Reading a nanobody interface one swap at a time: the case of ribosome silencing factor

The target is a bacterial ribosome silencing factor, a protein that keeps the two ribosomal subunits from joining. The sequence used here may be only one domain of it.
Target sequence: MTDLSLQPYIDSIVSLLDEKKVEDIRTYFVAETSWMTDYVIVSTIKNSVHAKSVLVQLEQFFHKMDKSDVVYSHPRVTGDPNSGWIILDANSVVVHCLDDDSRNFYNIDALFEKQGNVHYF
The binder is a nanobody, a single antibody domain that grips mainly through three loops, CDR1, CDR2 and CDR3.
Starting binder sequence: QVQLQESGGGLVQAGGSLRLSCAASGTLDNVLSYGWYRQAPGKEREFVAAINWEGSLRYADSVKGRFTISRDNAKNTVYLQMNSLKPEDTAVYYCAVEKLLGLVIGRKTYWGQGTQVTVSS

Co-folded model of the target and the binder:
Amino acid sequence: MTDLSLQPYIDSIVSLLDEKKVEDIRTYFVAETSWMTDYVIVSTIKNSVHAKSVLVQLEQFFHKMDKSDVVYSHPRVTGDPNSGWIILDANSVVVHCLDDDSRNFYNIDALFEKQGNVHYF
Amino acid sequence: QVQLQESGGGLVQAGGSLRLSCAASGTLDNVLSYGWYRQAPGKEREFVAAINWEGSLRYADSVKGRFTISRDNAKNTVYLQMNSLKPEDTAVYYCAVEKLLGLVIGRKTYWGQGTQVTVSS
């Protein structure tokens, strides 16, 4: 069961990632298996320069939003563009951006899917 | 939250073999990988080998074909079989565990205390 109040934000984030040529964008609805967040978006970045550009665009997207307790306008960022894996935690939405090597080795898509298709974790 | 204890280091002649062990305990949910790293005097810590949560393996080029990583899930123990040792393999070897904190928030690497491997010519 999805939370329709967040769908416009998810659609906008996915569109932004697609516009920035981020690949293999997958969205997992995890609200029924996680108390920490509702949606996880996983995507593939090409290199550190691409990761830096995507990070800037994502931060700008969140900063333009009205203040909300549900989706933070100032997401917490872990990792850095040079590490090949960054995570933006905006409370009810978390965005993972990984390079291809990291995504293939850690296989976090299978880890999330192990919890269920639309009920990851 | 994760404790790692390495064993199996020591002094060995060039061409010899050693087997390192790393016993993991504590909170081991959402483990992404177990790994071995090493640090020689005056150098940065470098990657040696890793096994992901599904059993997929990675090796540094300098050890490929000589070292084998393996895991015993029942004992939460990871091993590094080191064959055809060279003086250049002399280092402190560290066990590492990478896991996601919670289901989606971020990743964390936990390190052991290290075990010395010395390869004499």

Residues are numbered sequentially along each chain as shown, not by an antibody scheme. All the structures and binding outcomes below are computed estimates, and only experiments could confirm them.

The site combines helices, strands and loops of the target. Target residues F105, Y106, A110 and L111 offer a greasy helical surface, with W85 on a strand nearby and V40 and T37 further along. D101 and N107 add charge and polarity. In the starting model, binder W53 in CDR2 covers A110 and L111, and its side chain hydrogen-bonds to the backbone of Y106. Binder R58 pairs with D101, E54 bonds to N107, and E98 bonds to Y106. CDR3 residues L100, V104, I105 and R107 cover the strand side.

Each mutant below is built on the incumbent, the best design so far, and judged against it.

1. Q: What verdict would you give R107V for binding the target?
A: Neutral; predicted binding stays flat, and the incumbent keeps R107. This CDR3 residue lies against target W85, and V107 does the same in the model. Arginine's charge has no listed partner here, so a likely reason for the tie is that valine preserves the one contact that R107 makes.

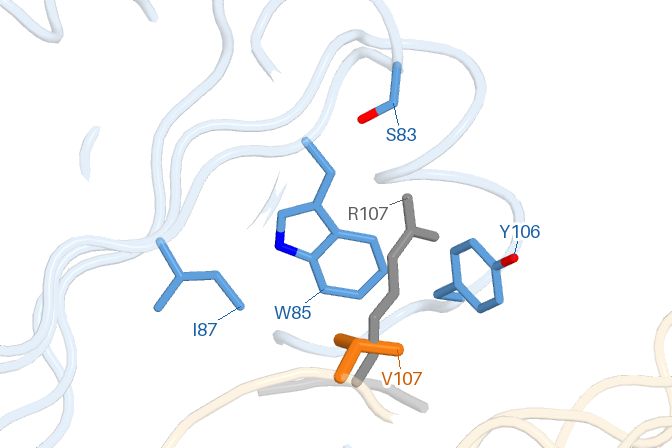
Binder R107V beside target residues S83, W85, I87 and Y106, with the old side chain in gray, the new one in orange and the target in blue. Only one of the repeated predictions is pictured each time, with dashes for its possible hydrogen bonds; the text counts only contacts that most of the models share.

2. Q: Is the mutant carrying N30D and G106E together a weaker or stronger partner for the target?
A: Stronger, the model predicts, and both swaps carry forward. In CDR1, position 30 has no steady target contact before or after. In CDR3, G106 only grazes T78 and I87, while E106 forms a salt bridge with target R76 and rests on T78. Opposite charges attract, so E106 is the likelier contributor, but the swaps are not tested apart. The R58 salt bridge to D101 disappears in this model, evidently without cancelling the gain.

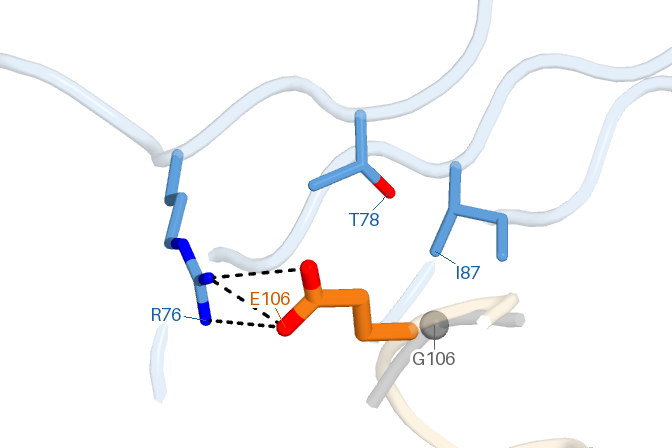
Binder G106E beside target residues R76, T78 and I87.

3. Q: Does E54Q disrupt the binder's association with the target?
A: No, predicted association is essentially unaffected, and E54 stays in the incumbent. This CDR2 residue hydrogen-bonds to target N107, and Q54 keeps that bond. Glutamine is about the same size as glutamate but uncharged, which suggests that the hydrogen bond matters more here than the negative charge.

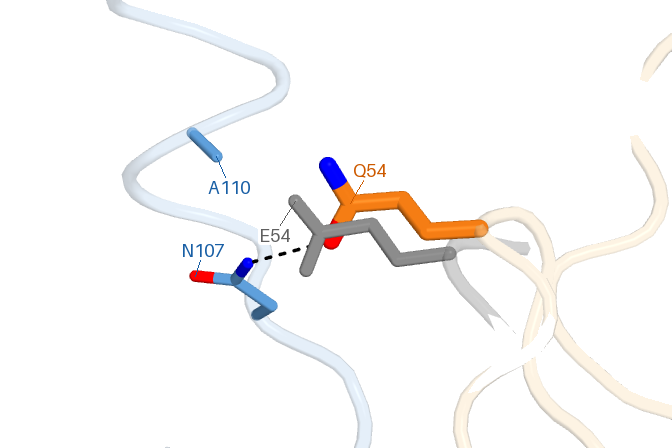
Binder E54Q beside target residues N107 and A110.

4. Q: Real talk, is V104Y bad news for binding?
A: No, good news: binding is predicted to rise, and Y104 joins the incumbent. In CDR3, V104 sits against target T37, V40 and F112, while its backbone bonds to H96. Y104 keeps the backbone bond and the contacts with V40 and F112, reaches V30, T33 and S34, and adds hydrogen bonds to T33 and N117. Tyrosine probably suits this spot because it brings both an aromatic ring and a polar hydroxyl.

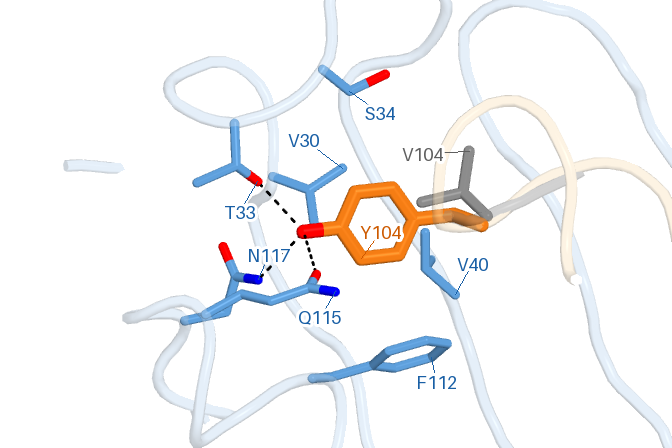
Binder V104Y beside target residues V30, T33, S34, V40, F112, Q115 and N117.

5. Q: What verdict would you give Y104D for binding the target?
A: Unfavourable; predicted binding goes down, so Y104 stays. D104 loses the hydrogen bonds to target T33 and N117, the backbone bond to H96 and the close fit against V30, V40 and F112. Only glancing contacts remain, and binder L100 also loses F112. A short, charged side chain is probably a poor substitute for an aromatic one on this largely greasy surface.

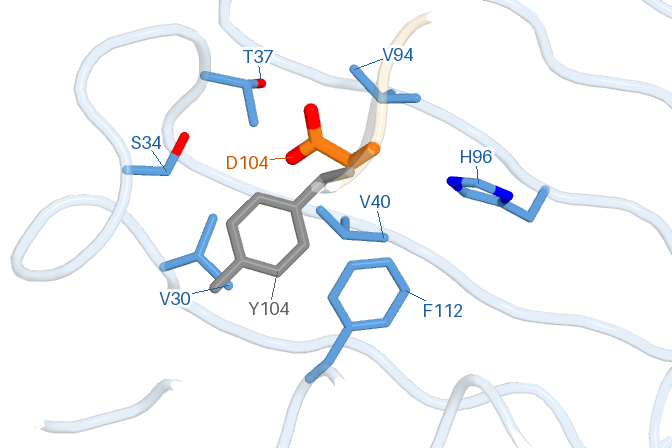
Binder Y104D beside target residues V30, S34, T37, V40, V94, H96 and F112.

6. Q: Is the mutant with S56T and I105V a weaker or stronger partner for the target?
A: Weaker, by prediction, and neither swap is kept. Position 56, in CDR2, merely brushes target F105 with either side chain. In CDR3, I105 touches M36, T37 and D89, whereas V105 holds only D89. Valine is smaller than isoleucine, so lost greasy contact may explain the drop, though the pair is never separated.

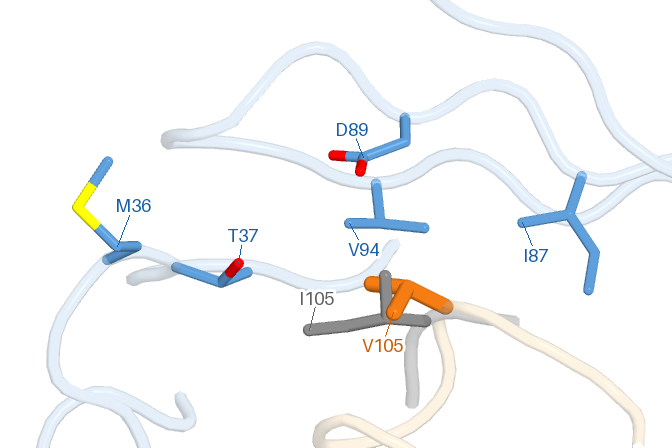
Binder I105V beside target residues M36, T37, I87, D89 and V94.

7. Q: Does S33F disrupt the binder's association with the target?
A: Yes, the model predicts heavy disruption, and S33 stays. This small CDR1 residue rests against target F105. F33 covers both F105 and Y106, and R58 regains its salt bridge with D101, yet binder E98 loses its hydrogen bond to Y106 and L100 loses H96. The likely problem is bulk: a large ring at this position seems to cost its neighbours more than it earns.

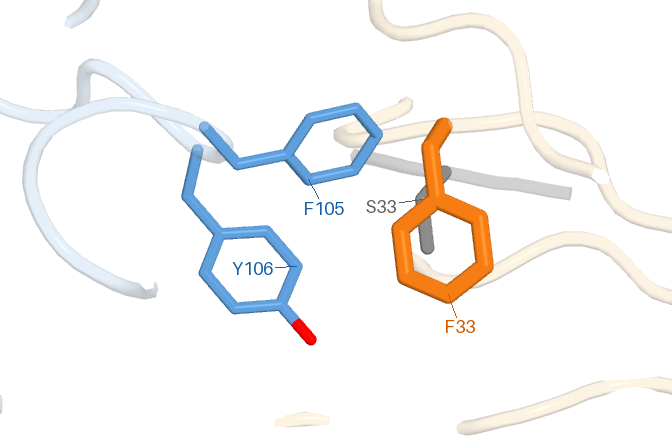
Binder S33F beside target residues F105 and Y106.

8. Q: Real talk, are E54D and I105S together bad news for binding?
A: Yes, predicted binding suffers, and the incumbent stands. In CDR2, D54 still hydrogen-bonds to target N107. In CDR3, S105 keeps D89 but gives up M36 and T37. Binder S33 and N52 also lose F105, and L100 loses H96. Serine is small and polar, so it probably suits the M36 side poorly, but the test cannot clear E54D of blame.

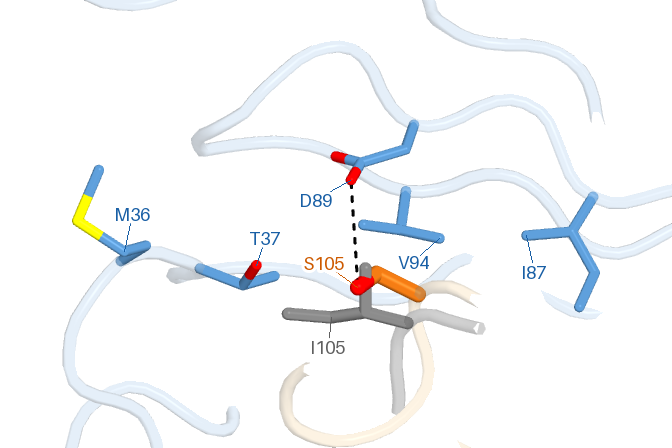
Binder I105S beside target residues M36, T37, I87, D89 and V94.

9. Q: What verdict would you give W53M plus L103I for binding the target?
A: Unfavourable; predicted binding falls by a wide margin, and both original residues stay. In CDR2, W53 bonds to the backbone of target Y106 and covers A110 and L111, while M53 has no steady contact at all. In CDR3, L103 has only light contacts, and I103 settles against S34. Y104 also loses T33 and V30. Methionine lacks tryptophan's ring and its N-H group, a plausible cause of the fall, although L103I may share in it.

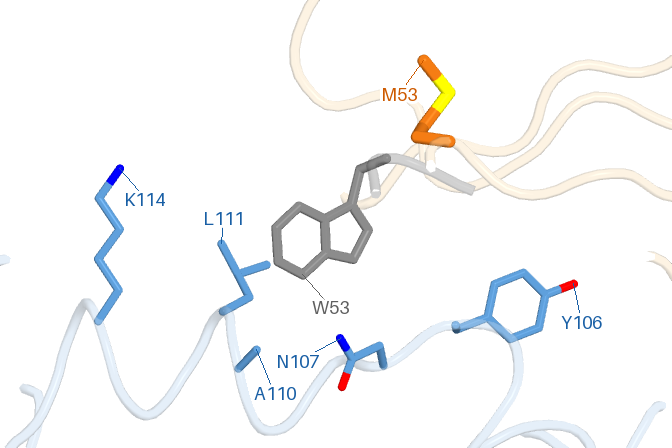
Binder W53M beside target residues Y106, N107, A110, L111 and K114.

10. Q: Is the R58M mutant a weaker or stronger partner for the target?
A: Apparently neither; predicted binding is about level, and R58 remains. In the incumbent, this CDR2 residue lies against target F105, with no salt bridge to D101. M58 keeps the F105 contact. Methionine is uncharged but long and greasy, so it can plausibly do the same job against an aromatic ring.

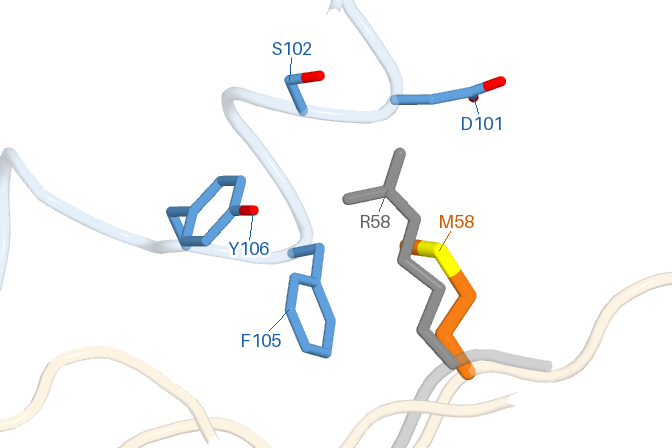
Binder R58M beside target residues D101, S102, F105 and Y106.

11. Q: Does the combination of S33T and R107S disrupt the binder's association with the target?
A: Yes, severe disruption is predicted, and neither swap is adopted. In CDR1, T33 touches target Y106 as well as F105. In CDR3, R107 rests on W85 and hydrogen-bonds to Y106, and S107 keeps only W85. Y104 loses its packing against T33, while R58 regains D101 and L32 gains I108. Those mixed changes don't account for so large a drop, and the test can't say which swap drives it.

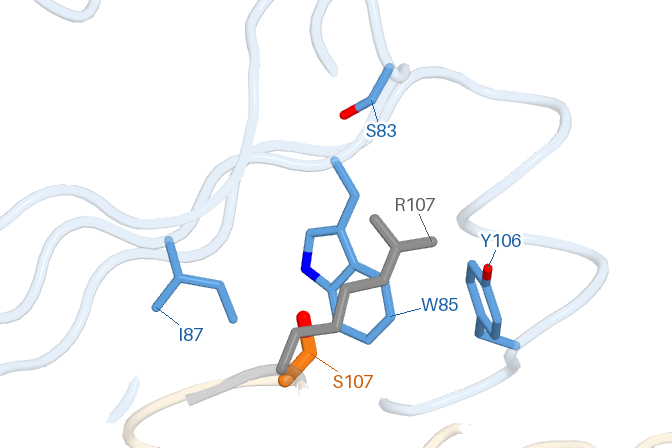
Binder R107S beside target residues S83, W85, I87 and Y106.

12. Q: Real talk, is Y104I bad news for binding?
A: Yes, binding is predicted to suffer, and Y104 stays. I104 keeps the backbone bond to target H96 and touches T37 and V94, but the hydrogen bonds to T33 and N117 vanish, along with the contacts to V30, V40 and F112. Isoleucine is greasy but has no hydroxyl and no ring, so grease alone is probably not enough here.

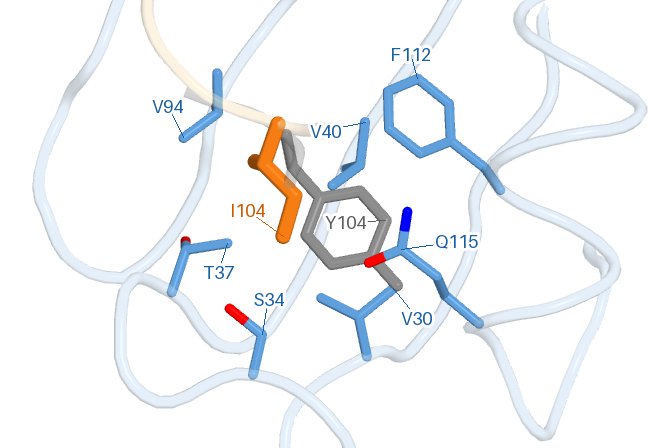
Binder Y104I beside target residues V30, S34, T37, V40, V94, F112 and Q115.

13. Q: What verdict would you give E54S combined with Y104I for binding the target?
A: Unfavourable; predicted binding goes down, and the incumbent is unchanged. S54 loses the hydrogen bond to target N107, probably because serine is shorter than glutamate. I104 repeats the losses it shows alone. W53 gains N107 and K114, and R58 regains D101, but these don't rescue the mutant. Since Y104I is already unfavourable by itself, any added cost of E54S stays unclear.

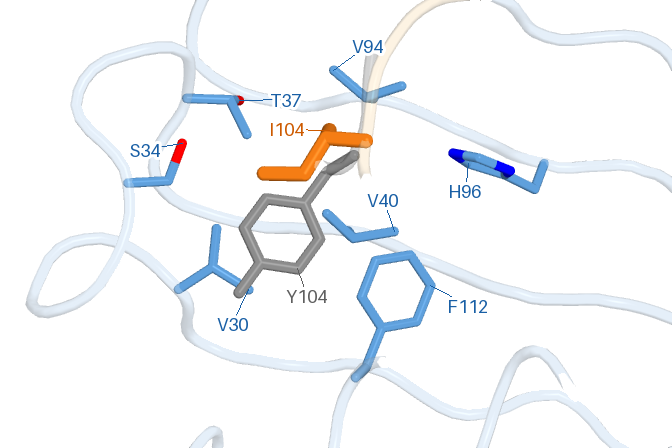
Binder Y104I, from the mutant that also carries E54S, beside target residues V30, S34, T37, V40, V94, H96 and F112.

14. Q: Is the Y104W mutant a weaker or stronger partner for the target?
A: Weaker, the prediction says, so Y104 holds its place. W104 still covers target V30, V40 and F112 and keeps the backbone bond to H96. What goes missing is the pair of hydrogen bonds to T33 and N117, and binder I105 loses M36 and T37. Tryptophan is aromatic but bulkier and lacks the hydroxyl, which may be why a ring by itself falls short.

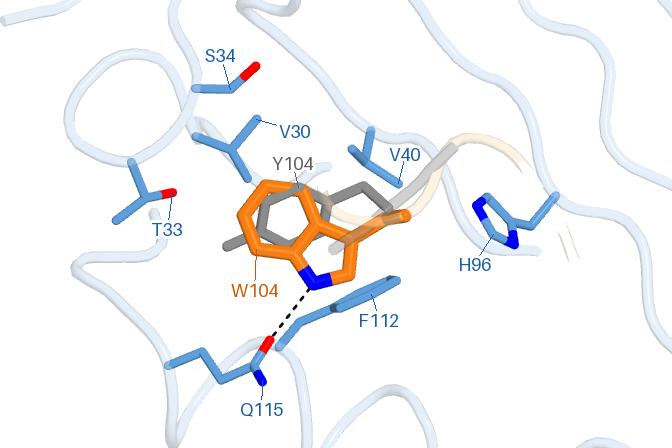
Binder Y104W beside target residues V30, T33, S34, V40, H96, F112 and Q115.

15. Q: Does R58L disrupt the binder's association with the target?
A: No, predicted association is about the same, and R58 stays. L58 rests on target F105 just as R58 does, and W53 picks up K114. As with methionine, a greasy side chain seems able to stand in for arginine, presumably because contact with the F105 ring is what counts.

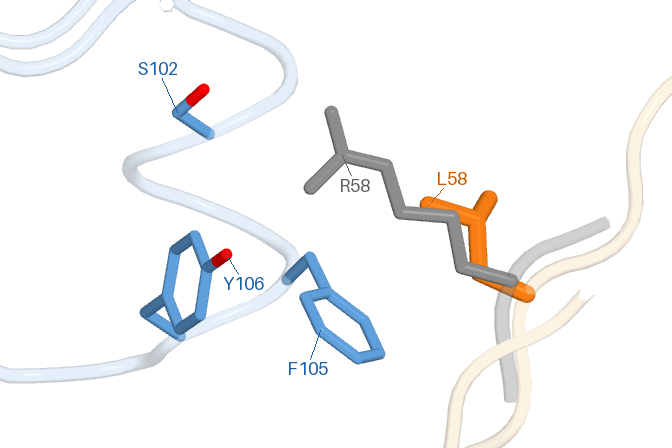
Binder R58L beside target residues S102, F105 and Y106.

16. Q: Real talk, is L100Y bad news for binding?
A: Yes, predicted binding drops, and L100 remains. This CDR3 leucine touches target W85, H96 and F112. Y100 keeps the first two but trades F112 for I108 and L111. Meanwhile binder Y104 loses V30 and its hydrogen bond to T33. The larger tyrosine probably disturbs its neighbour, so its own new contacts come at a price.

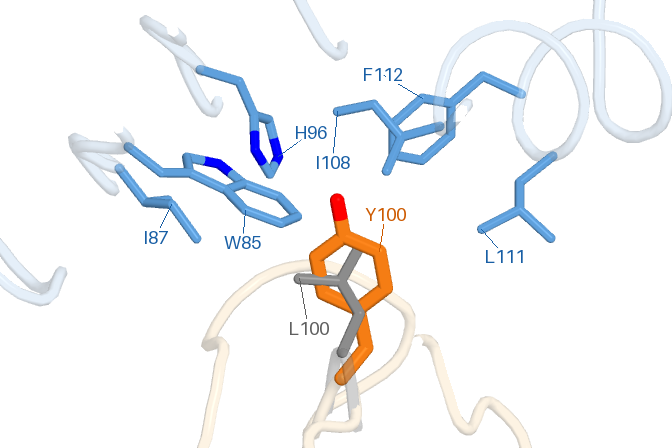
Binder L100Y beside target residues W85, I87, H96, I108, L111 and F112.

17. Q: What verdict would you give L103G for binding the target?
A: Favourable; predicted binding goes up, and G103 enters the incumbent. In CDR3, L103 has only light contact with target T33, F112 and Q115, and G103 merely grazes F112. Y104 even loses its packing against T33. The contacts don't explain the gain; they show only that little was at stake in removing this side chain.

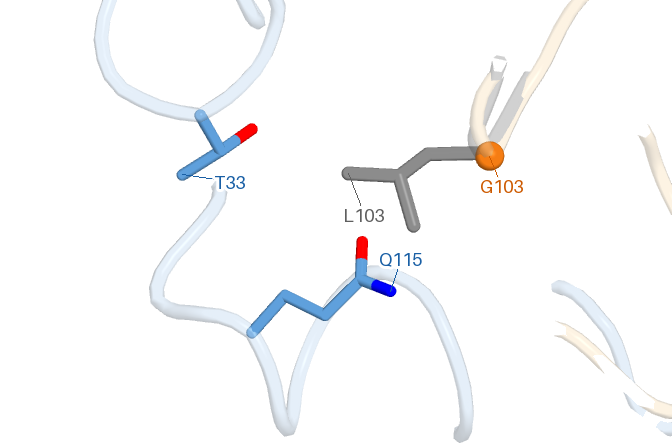
Binder L103G beside target residues T33 and Q115.

The overall best is therefore the last incumbent, which carries N30D, L103G, V104Y and G106E. It is predicted to bind far better than the starting design.
Final binder sequence: QVQLQESGGGLVQAGGSLRLSCAASGTLDDVLSYGWYRQAPGKEREFVAAINWEGSLRYADSVKGRFTISRDNAKNTVYLQMNSLKPEDTAVYYCAVEKLLGGYIERKTYWGQGTQVTVSS

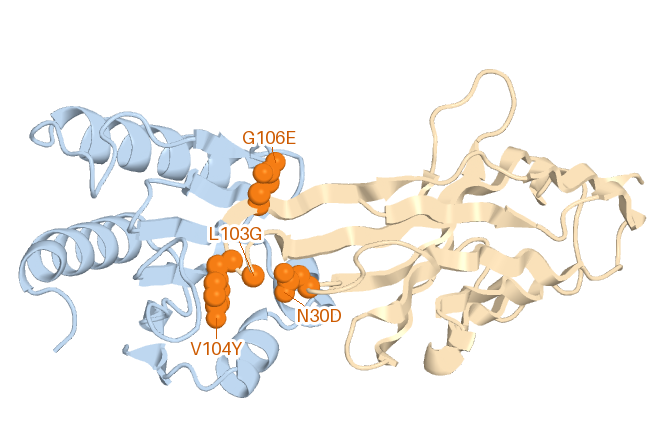
The whole final complex, with the target in pale blue, the binder in pale orange and the side chains that differ from the start as orange spheres.

What does this target want from a binder? The predictions favor a tyrosine at position 104 above all: it pairs a ring against V40 and F112 with hydrogen bonds to T33 and N117. Valine, aspartate, isoleucine and tryptophan all fare worse there, and none of them makes those two side-chain bonds.

Around the F105 and Y106 helix, keep W53, whose loss coincides with a steep drop, though L103I came with it. Position 33 seems to want a small side chain: phenylalanine is very costly, and threonine is suspect, though tested only beside R107S. Position 58 needs something that can lie against F105, and arginine, methionine and leucine all serve. Position 54 should reach N107 with a polar group; glutamate and glutamine do equally well.

On the strand side, leucine at 100 is favored over tyrosine. Isoleucine at 105 looks worth keeping, since valine and serine both lose M36 and T37, but each was tried with a second swap. A glutamate at 106 can meet R76, with the caveat that it arrived with N30D. Position 107 tolerates valine, at least in the starting design, and position 103 does better with glycine than leucine.

Avoid negative charge at 104, bulk at 33, and any swap that gains contacts of its own by pulling neighbours off theirs.